The target is the acyl carrier protein from Cystobacterineae.

Target sequence: MSGETNGQLSEEALQSFISERIAHWLGTAPEEVDRRVDFTDYQLDSVALASISGELEVRLGRRLSPNLLWEYPTIERLSAYLTRPPGMEQKQAPGRG

Starting minibinder: SPEVDAEFRMLRLEFGFAVGRVEGAGAGLSDEVVRAYERAESALEENRSHDEKKRDILEDLERIIERLRRRAQQQ

In silico complex, binder last:
Amino acid sequence: MSGETNGQLSEEALQSFISERIAHWLGTAPEEVDRRVDFTDYQLDSVALASISGELEVRLGRRLSPNLLWEYPTIERLSAYLTRPPGMEQKQAPGRG
Amino acid sequence: SPEVDAEFRMLRLEFGFAVGRVEGAGAGLSDEVVRAYERAESALEENRSHDEKKRDILEDLERIIERLRRRAQQQ
């Protein structure tokens, strides 16, 4: 059994968590955060993005590759990847180069 | 100096991850640590032409980051 979803976090709950953390850094409401926008298009610097990634590691109870924000560059895509069922393989994230 | 600039960029990322791990563990981050980091960042910007001063500032920043990492690991 390779179910890495033992954190019981649903895709919607994870999206809401990430949205709230981004909203905190932006000084806005979580519902104002567009979950389809690339992480680099929110007015956040690399420190803020790294901080959100570290919080996400703790929430999920596992280490995350630093490249995940580039491979899955939106709240929707990252959350779908992190909560996907076992056996689902998606390797070709657009690397922008 | 390009080497100092690269080191600073790496330490900024390490600071972000360390902060996130501390806050995600519910440990809380003091305003004093945040302000110390911001002061170090500003001092690096002001002393771009003074390599020795930059080195001292980077050493202080590294100590801040390491303190945060230890705090995150205690949880």
């Amino acid at each position: 059994m390779s179910g890495e979803t033992n954190g019981q976090l649903s895709e919607e709950a994870l999206q809401s968590f990430i949205s709230e953390r981004i909203a905190h850094w932006l000084g806005t409401a979580p519902e104002e955060v567009d979950r389809r926008v690339d992480f680099t298009d929110y007015q956040l610097d690399s420190v803020a993005l790294a901080s959100i990634s570290g919080e996400l590691e703790v929430r999920l109870g596992r280490r995350l590759s630093p490249n995940l924000l580039w491979e899955y560059p939106t709240i929707e895509r990252l959350s779908a990847y992190l909560t996907r069922p076992p056996g689902m393989e998606q390797k070709q994230a657009p690397g922008r180069g | 100096s390009p080497e100092v600039d690269a080191e600073f960029r790496m330490l900024r990322l390490e600071f972000g991850f360390a902060v996130g791990r501390v806050e995600g563990a519910g440990a809380g981050l003091s305003d004093e640590v945040v302000r110390a980091y911001e002061r170090a960042e500003s001092a690096l910007e002001e002393n771009r032409s003074h390599d020795e001063k930059k080195r001292d500032i980077l050493e202080d920043l590294e100590r801040i980051i390491e303190r945060l990492r230890r705090r995150a690991q205690q949880q």

All structures here are computed rather than measured, and each effect on binding is a judgment drawn from how a model rates the predicted interface.

The first mutant combines Leu13→Asn and Phe15→Ile in helix 1 of the starting binder, which serves as the template. Leu13 rests against the target's Ser46, and Phe15 against its Val47. Predicted binding is weaker, and the model finds no reliable placement for the mutant. Reduced nonpolar contact is a plausible cause, though the two mutations cannot be judged separately.

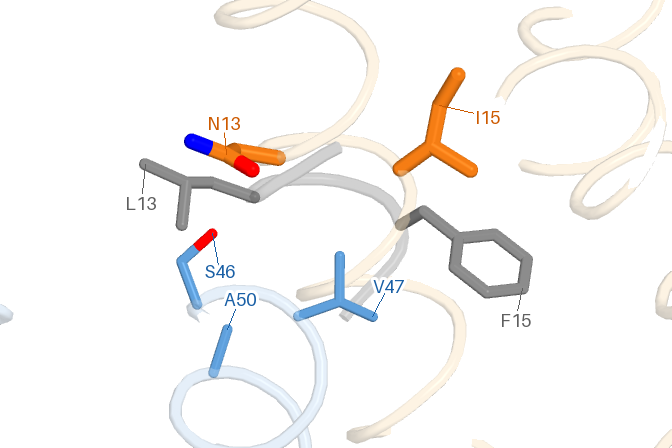
Leu13→Asn and Phe15→Ile near Ser46, Val47 and Ala50, with old side chains in gray, new ones in orange and target residues in blue. Throughout, dashed lines are the polar contacts of just the one model drawn; only those that persist from model to model count as bonds in the text.

Arg12→Phe and Arg21→Asn replace two positive charges in helix 1. Arg12 forms a salt bridge with the target's Asp45 and leans on Val47. Arg21 pairs with the target's Glu57 and lies against Gly54 and Val58, close to the like-charged Arg63. The mutant is expected to be a weaker binder and has no dependable pose. Neither new residue can form a salt bridge, but either mutation could be responsible.

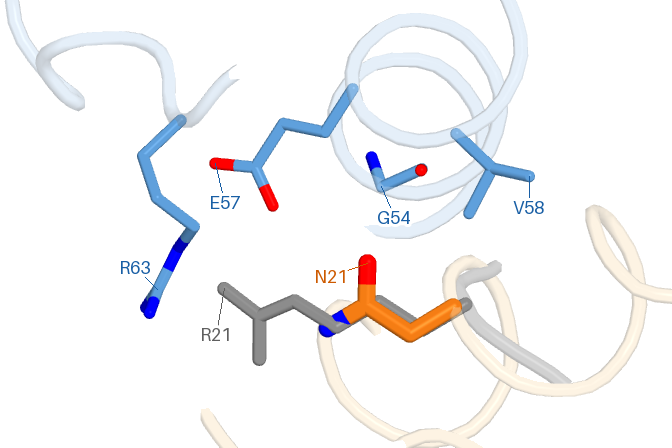
Arg21→Asn near the target's Gly54, Glu57, Val58 and Arg63.

Phe17→Leu alters a helix 1 residue that covers the target's Ala50, Ser53 and Gly54. This is predicted to be harmful, leaving the docking uncertain. Such small target residues offer a shallow surface, which a flat ring probably covers better than leucine does.

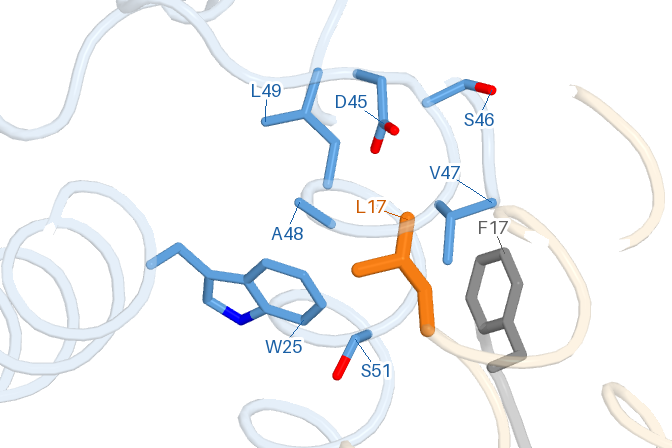
Phe17→Leu, shown with target residues including Ser46, Val47 and Ser51.

Leu13→Ala trims the side chain resting on the target's Ser46 to a methyl group. Predicted binding is weaker, with no well-defined complex. Alanine may be too small to fill the space between the chains.

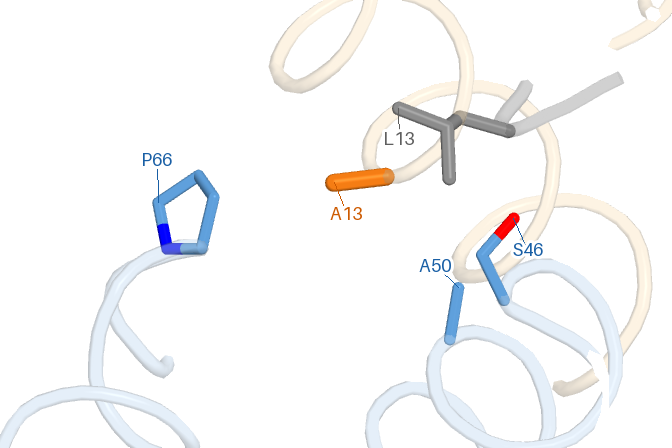
Leu13→Ala near the target's Ser46, Ala50 and Pro66.

Leu13→Val puts a short, branched side chain in place of the same leucine over the target's Ser46. This mutant is expected to be a much stronger binder and becomes the template. Val13 only grazes the target's Ala50, so added contact does not explain the gain. Branching near the backbone may supply bulk that alanine lacks while fitting more easily than leucine.

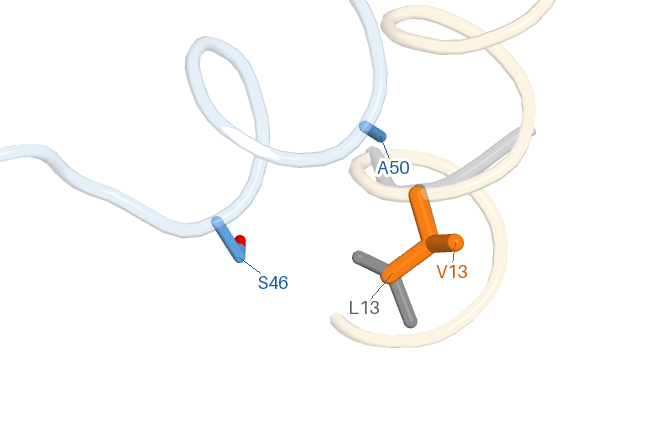
Leu13→Val near the target's Ser46 and Ala50.

Arg21→Lys keeps the charge of the residue that pairs with the target's Glu57 and lies along Gly54 and Val58. Predicted binding is far weaker, and no convincing pose emerges. Charge alone seems insufficient: arginine's planar guanidinium group reaches farther and can donate hydrogen bonds in a geometry that lysine cannot copy.

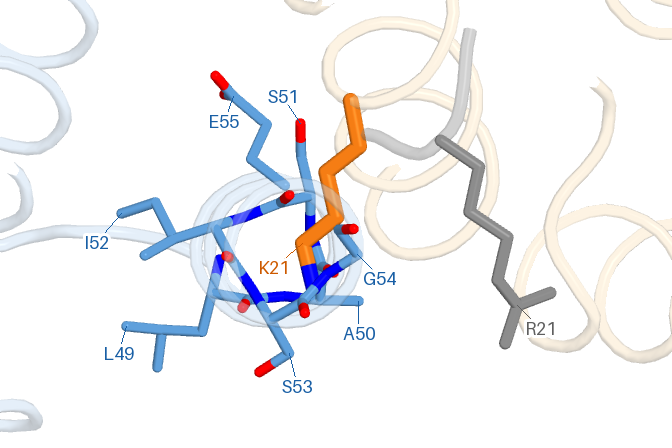
Arg21→Lys, shown with target residues including Ser53, Gly54 and Glu55.

Glu41→Arg in helix 2 and Lys53→Glu in helix 3 reverse two binder charges, neither in steady contact with the target. Together they are predicted to be helpful, and both enter the template. The new residues also make no lasting target contact, and the binder's Arg12 loses its packing against the target's Val47. The contacts do not account for the gain, nor can it be assigned to either mutation.

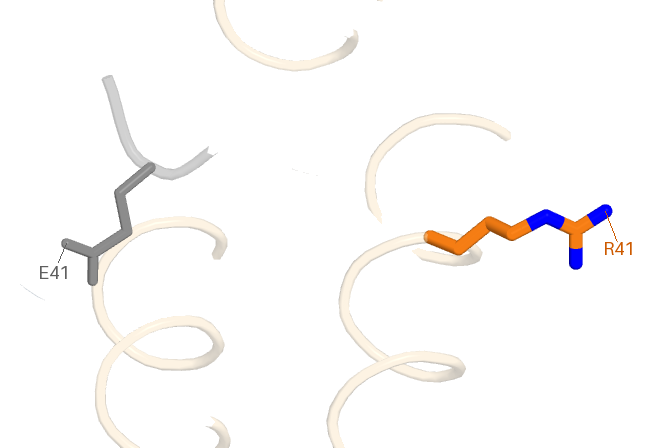
Glu41→Arg, with no target residue close enough to be drawn.

Arg12→Tyr places an aromatic ring where the template's arginine now only brushes the target's Asp45, Ser46 and Val47. The mutant is expected to be a much weaker binder. Tyr12 makes glancing contact with the target's Ser46 and Ala50, and the binder's Arg21 is no longer near the target's Arg63. The rigid ring may fit poorly here and shift the helix.

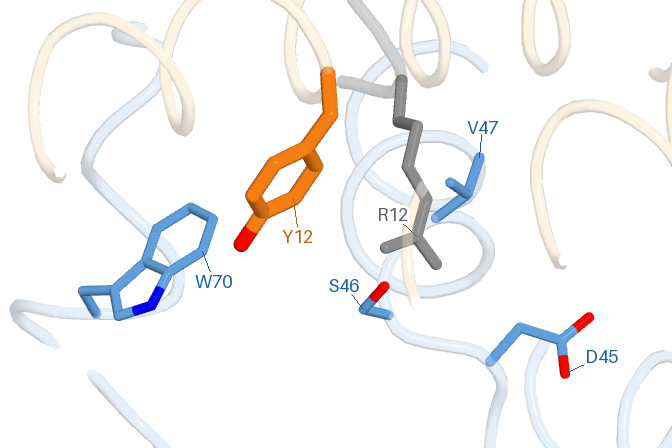
Arg12→Tyr near the target's Asp45, Ser46, Val47 and Trp70.

Gly20→Gln adds a side chain where helix 1 lightly meets the target's Ser51, Gly54 and Glu55. Predicted binding is much weaker, and the model cannot place the binder with confidence. Glycine lets helices approach closely, so glutamine probably props them apart.

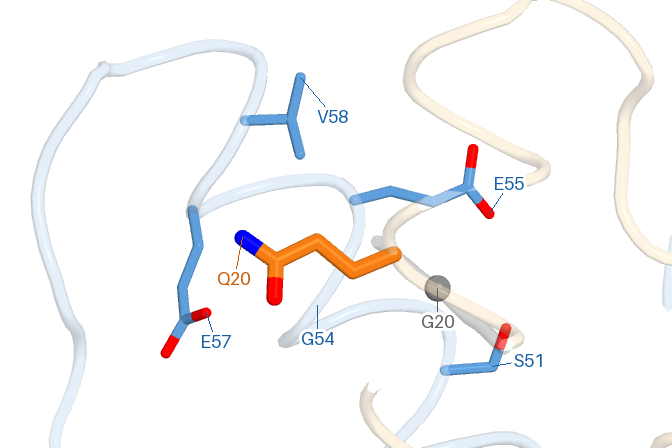
Gly20→Gln near the target's Ser51, Gly54 and Glu55.

Phe17→Arg exchanges the ring that, in this template, lies on the target's Ala50, Ser53, Glu57 and Pro66. The mutation is predicted to be very harmful. Yet Arg17 still rests on Ala50 and Pro66, forms a salt bridge with Glu57, and hydrogen-bonds to Ser53 and the Leu64 backbone, while the binder's Val13 settles onto Ala50. These polar bonds may not repay the loss of the ring and the cost of stripping water from a charged group.

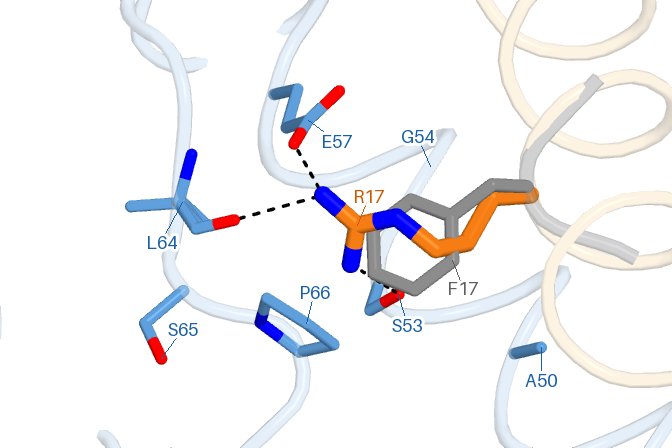
Phe17→Arg near the target's Ala50, Ser53, Glu57, Leu64 and Pro66.

Gly16→Asn is paired with Leu61→Gly. In helix 1, Gly16 makes a backbone-to-backbone hydrogen bond with the target's Ser51; in helix 3, Leu61 just reaches the target's Val47. Predicted binding is far weaker, with no trustworthy pose. Asparagine could obstruct the close backbone approach, and glycine could loosen helix 3, but their effects are not separated.

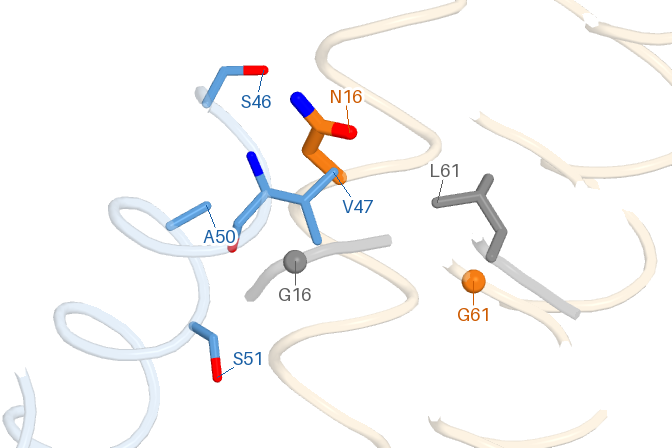
Gly16→Asn and Leu61→Gly near the target's Ser46, Val47, Ala50 and Ser51.

Val13→Ile adds one carbon to a side chain in light contact with the target's Ser46 and Ala50. The change is predicted to be harmless but no real help, so the template keeps valine. Ile13 skims the target's Ala50 and Pro66. Both residues branch at the β-carbon, supporting the idea that shape near the backbone matters here.

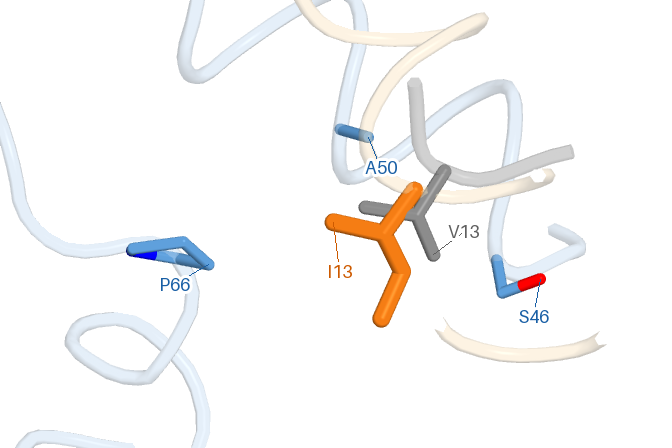
Val13→Ile near the target's Ser46, Ala50 and Pro66.

Ala25→Arg lengthens a helix 1 residue that scarcely reaches the target's Val58. Predicted binding is essentially unchanged, and the mutation is not kept. Arg25 lies against Val58, the binder's Gly20 gains a backbone hydrogen bond to the target's Ser51, and the binder's Ile64 meets the target's Trp25. Arg21 also parts from the target's Arg63. Additional contacts evidently need not improve the prediction.

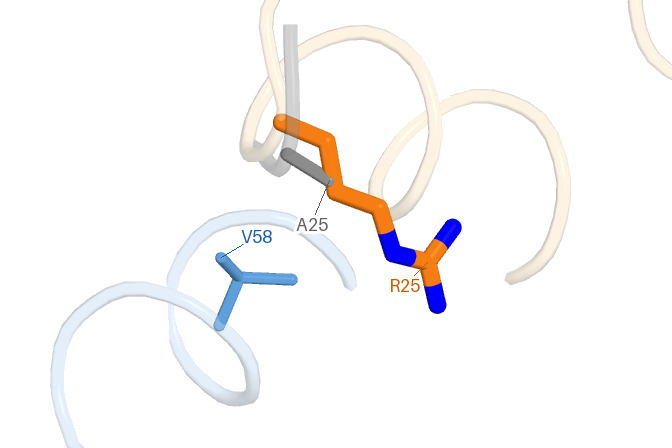
Ala25→Arg beside the target's Val58.

Arg21→Ser puts a small polar group in place of the side chain spanning the target's Gly54, Glu57 and Val58. The mutant is expected to be a far weaker binder, and its position on the target is unresolved. Serine presumably loses both the salt bridge and the packing, outweighing any relief from repulsion by the target's Arg63.

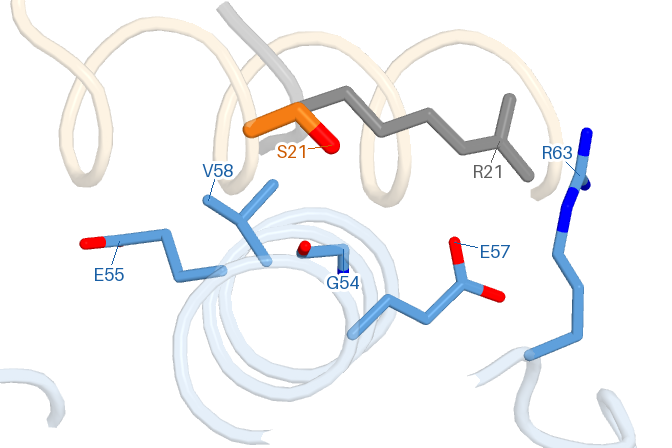
Arg21→Ser near the target's Gly54, Glu57, Val58 and Arg63.

Gly20→Val introduces a compact nonpolar group opposite the target's Ser51, Gly54 and Glu55. This is predicted to be very harmful and yields no reliable complex. Since polar glutamine fares similarly, lack of room is the likeliest explanation.

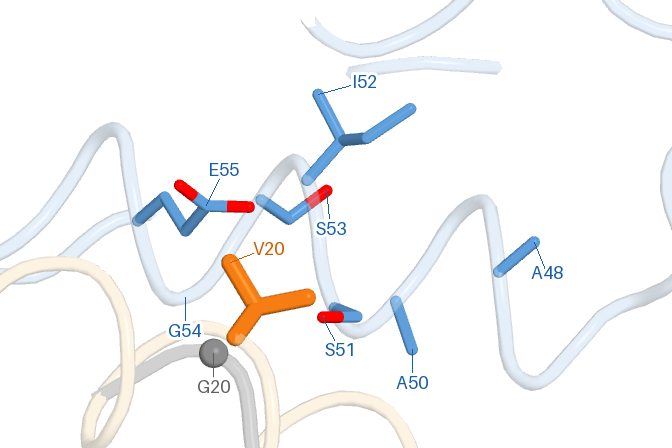
Gly20→Val near the target's Ser51, Gly54 and Glu55.

Arg21→Leu offers a purely nonpolar side chain where arginine touches the target's Gly54 and Val58 and pairs with Glu57. Predicted binding is much weaker, again without a settled pose. Taken with lysine and serine, this suggests that the site needs arginine's combination of reach, charge and hydrogen bonding.

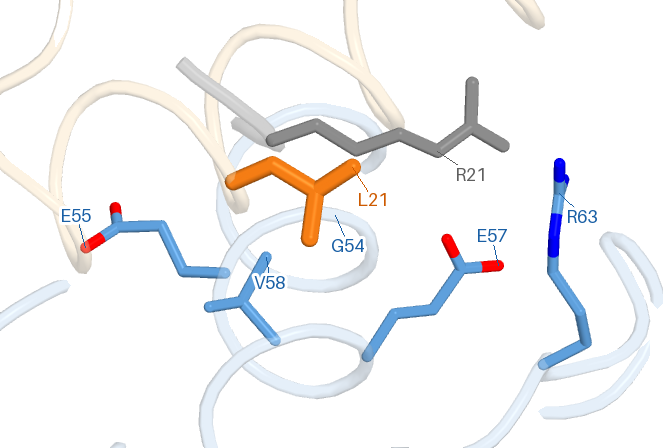
Arg21→Leu near the target's Gly54, Glu57, Val58 and Arg63.

Val13→Ala and Leu61→Met change two light contacts, the first with the target's Ser46 and Ala50 and the second with its Val47. The mutant is expected to be a much weaker binder, with no clear docking arrangement. Alanine at position 13 was unfavorable in the starting design too, but methionine may also contribute.

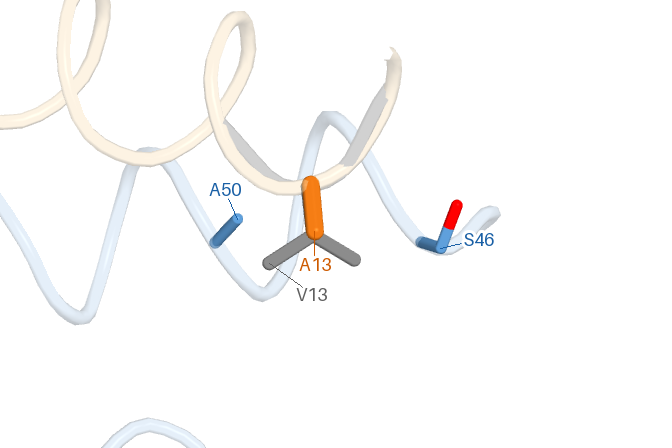
Val13→Ala near the target's Ser46 and Ala50.

Arg12→Leu removes the charge from the residue that brushes the target's Asp45, Ser46 and Val47. Predicted binding is stronger, and this mutant becomes the template. Leu12 nestles against Val47. The template's arginine had no steady salt bridge to lose, and a medium-sized aliphatic group probably matches the valine better than either arginine or tyrosine.

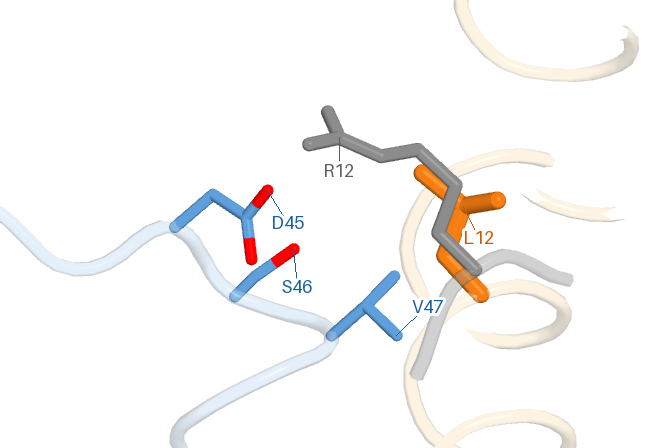
Arg12→Leu near the target's Asp45, Ser46 and Val47.

Leu12→Thr and Phe17→Ser make two side chains smaller and more polar. Leu12 sits on the target's Val47, and Phe17 on its Ala50, Ser53, Glu57 and Pro66. The pair is predicted to be very harmful, and the model no longer settles on a pose. Lost hydrophobic coverage is the likely cause, though each mutation's share is unknown.

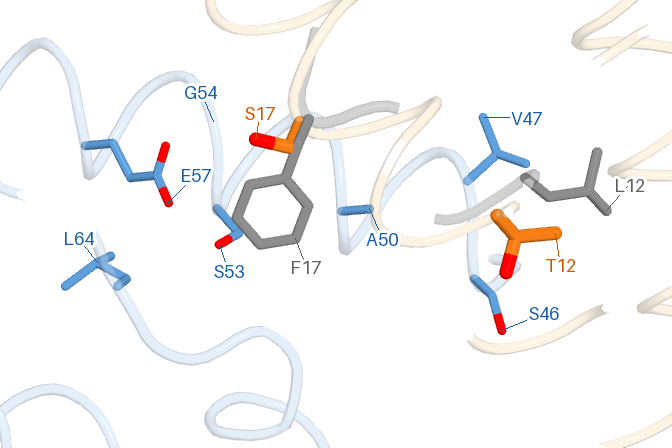
Leu12→Thr and Phe17→Ser near the target's Val47, Ala50, Ser53 and Glu57.

The best design carries Arg12→Leu, Leu13→Val, Glu41→Arg and Lys53→Glu. Its interface is modelled with confidence, and its predicted binding is much stronger than that of the starting binder.

Final sequence: SPEVDAEFRMLLVEFGFAVGRVEGAGAGLSDEVVRAYERARSALEENRSHDEEKRDILEDLERIIERLRRRAQQQ

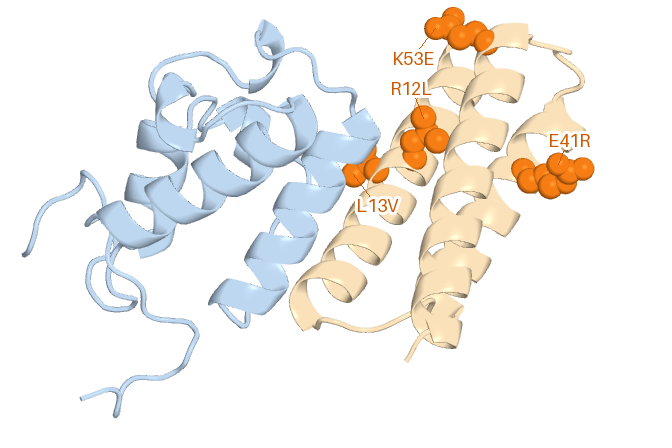
The final complex, with the target in pale blue, the binder in pale orange and the side chains that differ from the start as orange spheres.

The predictions favor a binder that lays one helix closely along the target from Ser46 to Val58. At one end, the target's Val47 takes nonpolar partners: the binder's Leu12, Phe15 and Leu61. Position 13 does best with a β-branched residue, valine or isoleucine. In the middle, the binder's Gly16 hydrogen-bonds to the backbone of the target's Ser51, and position 20 favors glycine, apparently for lack of space. The binder's Phe17 spreads its ring over the target's Ala50, Ser53, Glu57 and Pro66. At the far end, the binder's Arg21 pairs with the target's Glu57 and rests on Val58, while the binder's Glu23 lies against the target's Glu55.

The predictions disfavor tyrosine at binder position 12, alanine at 13, leucine or arginine at 17, glutamine or valine at 20, and lysine, serine or leucine at 21. Across this surface, they favor side chains of fitting shape over ones that merely add contacts.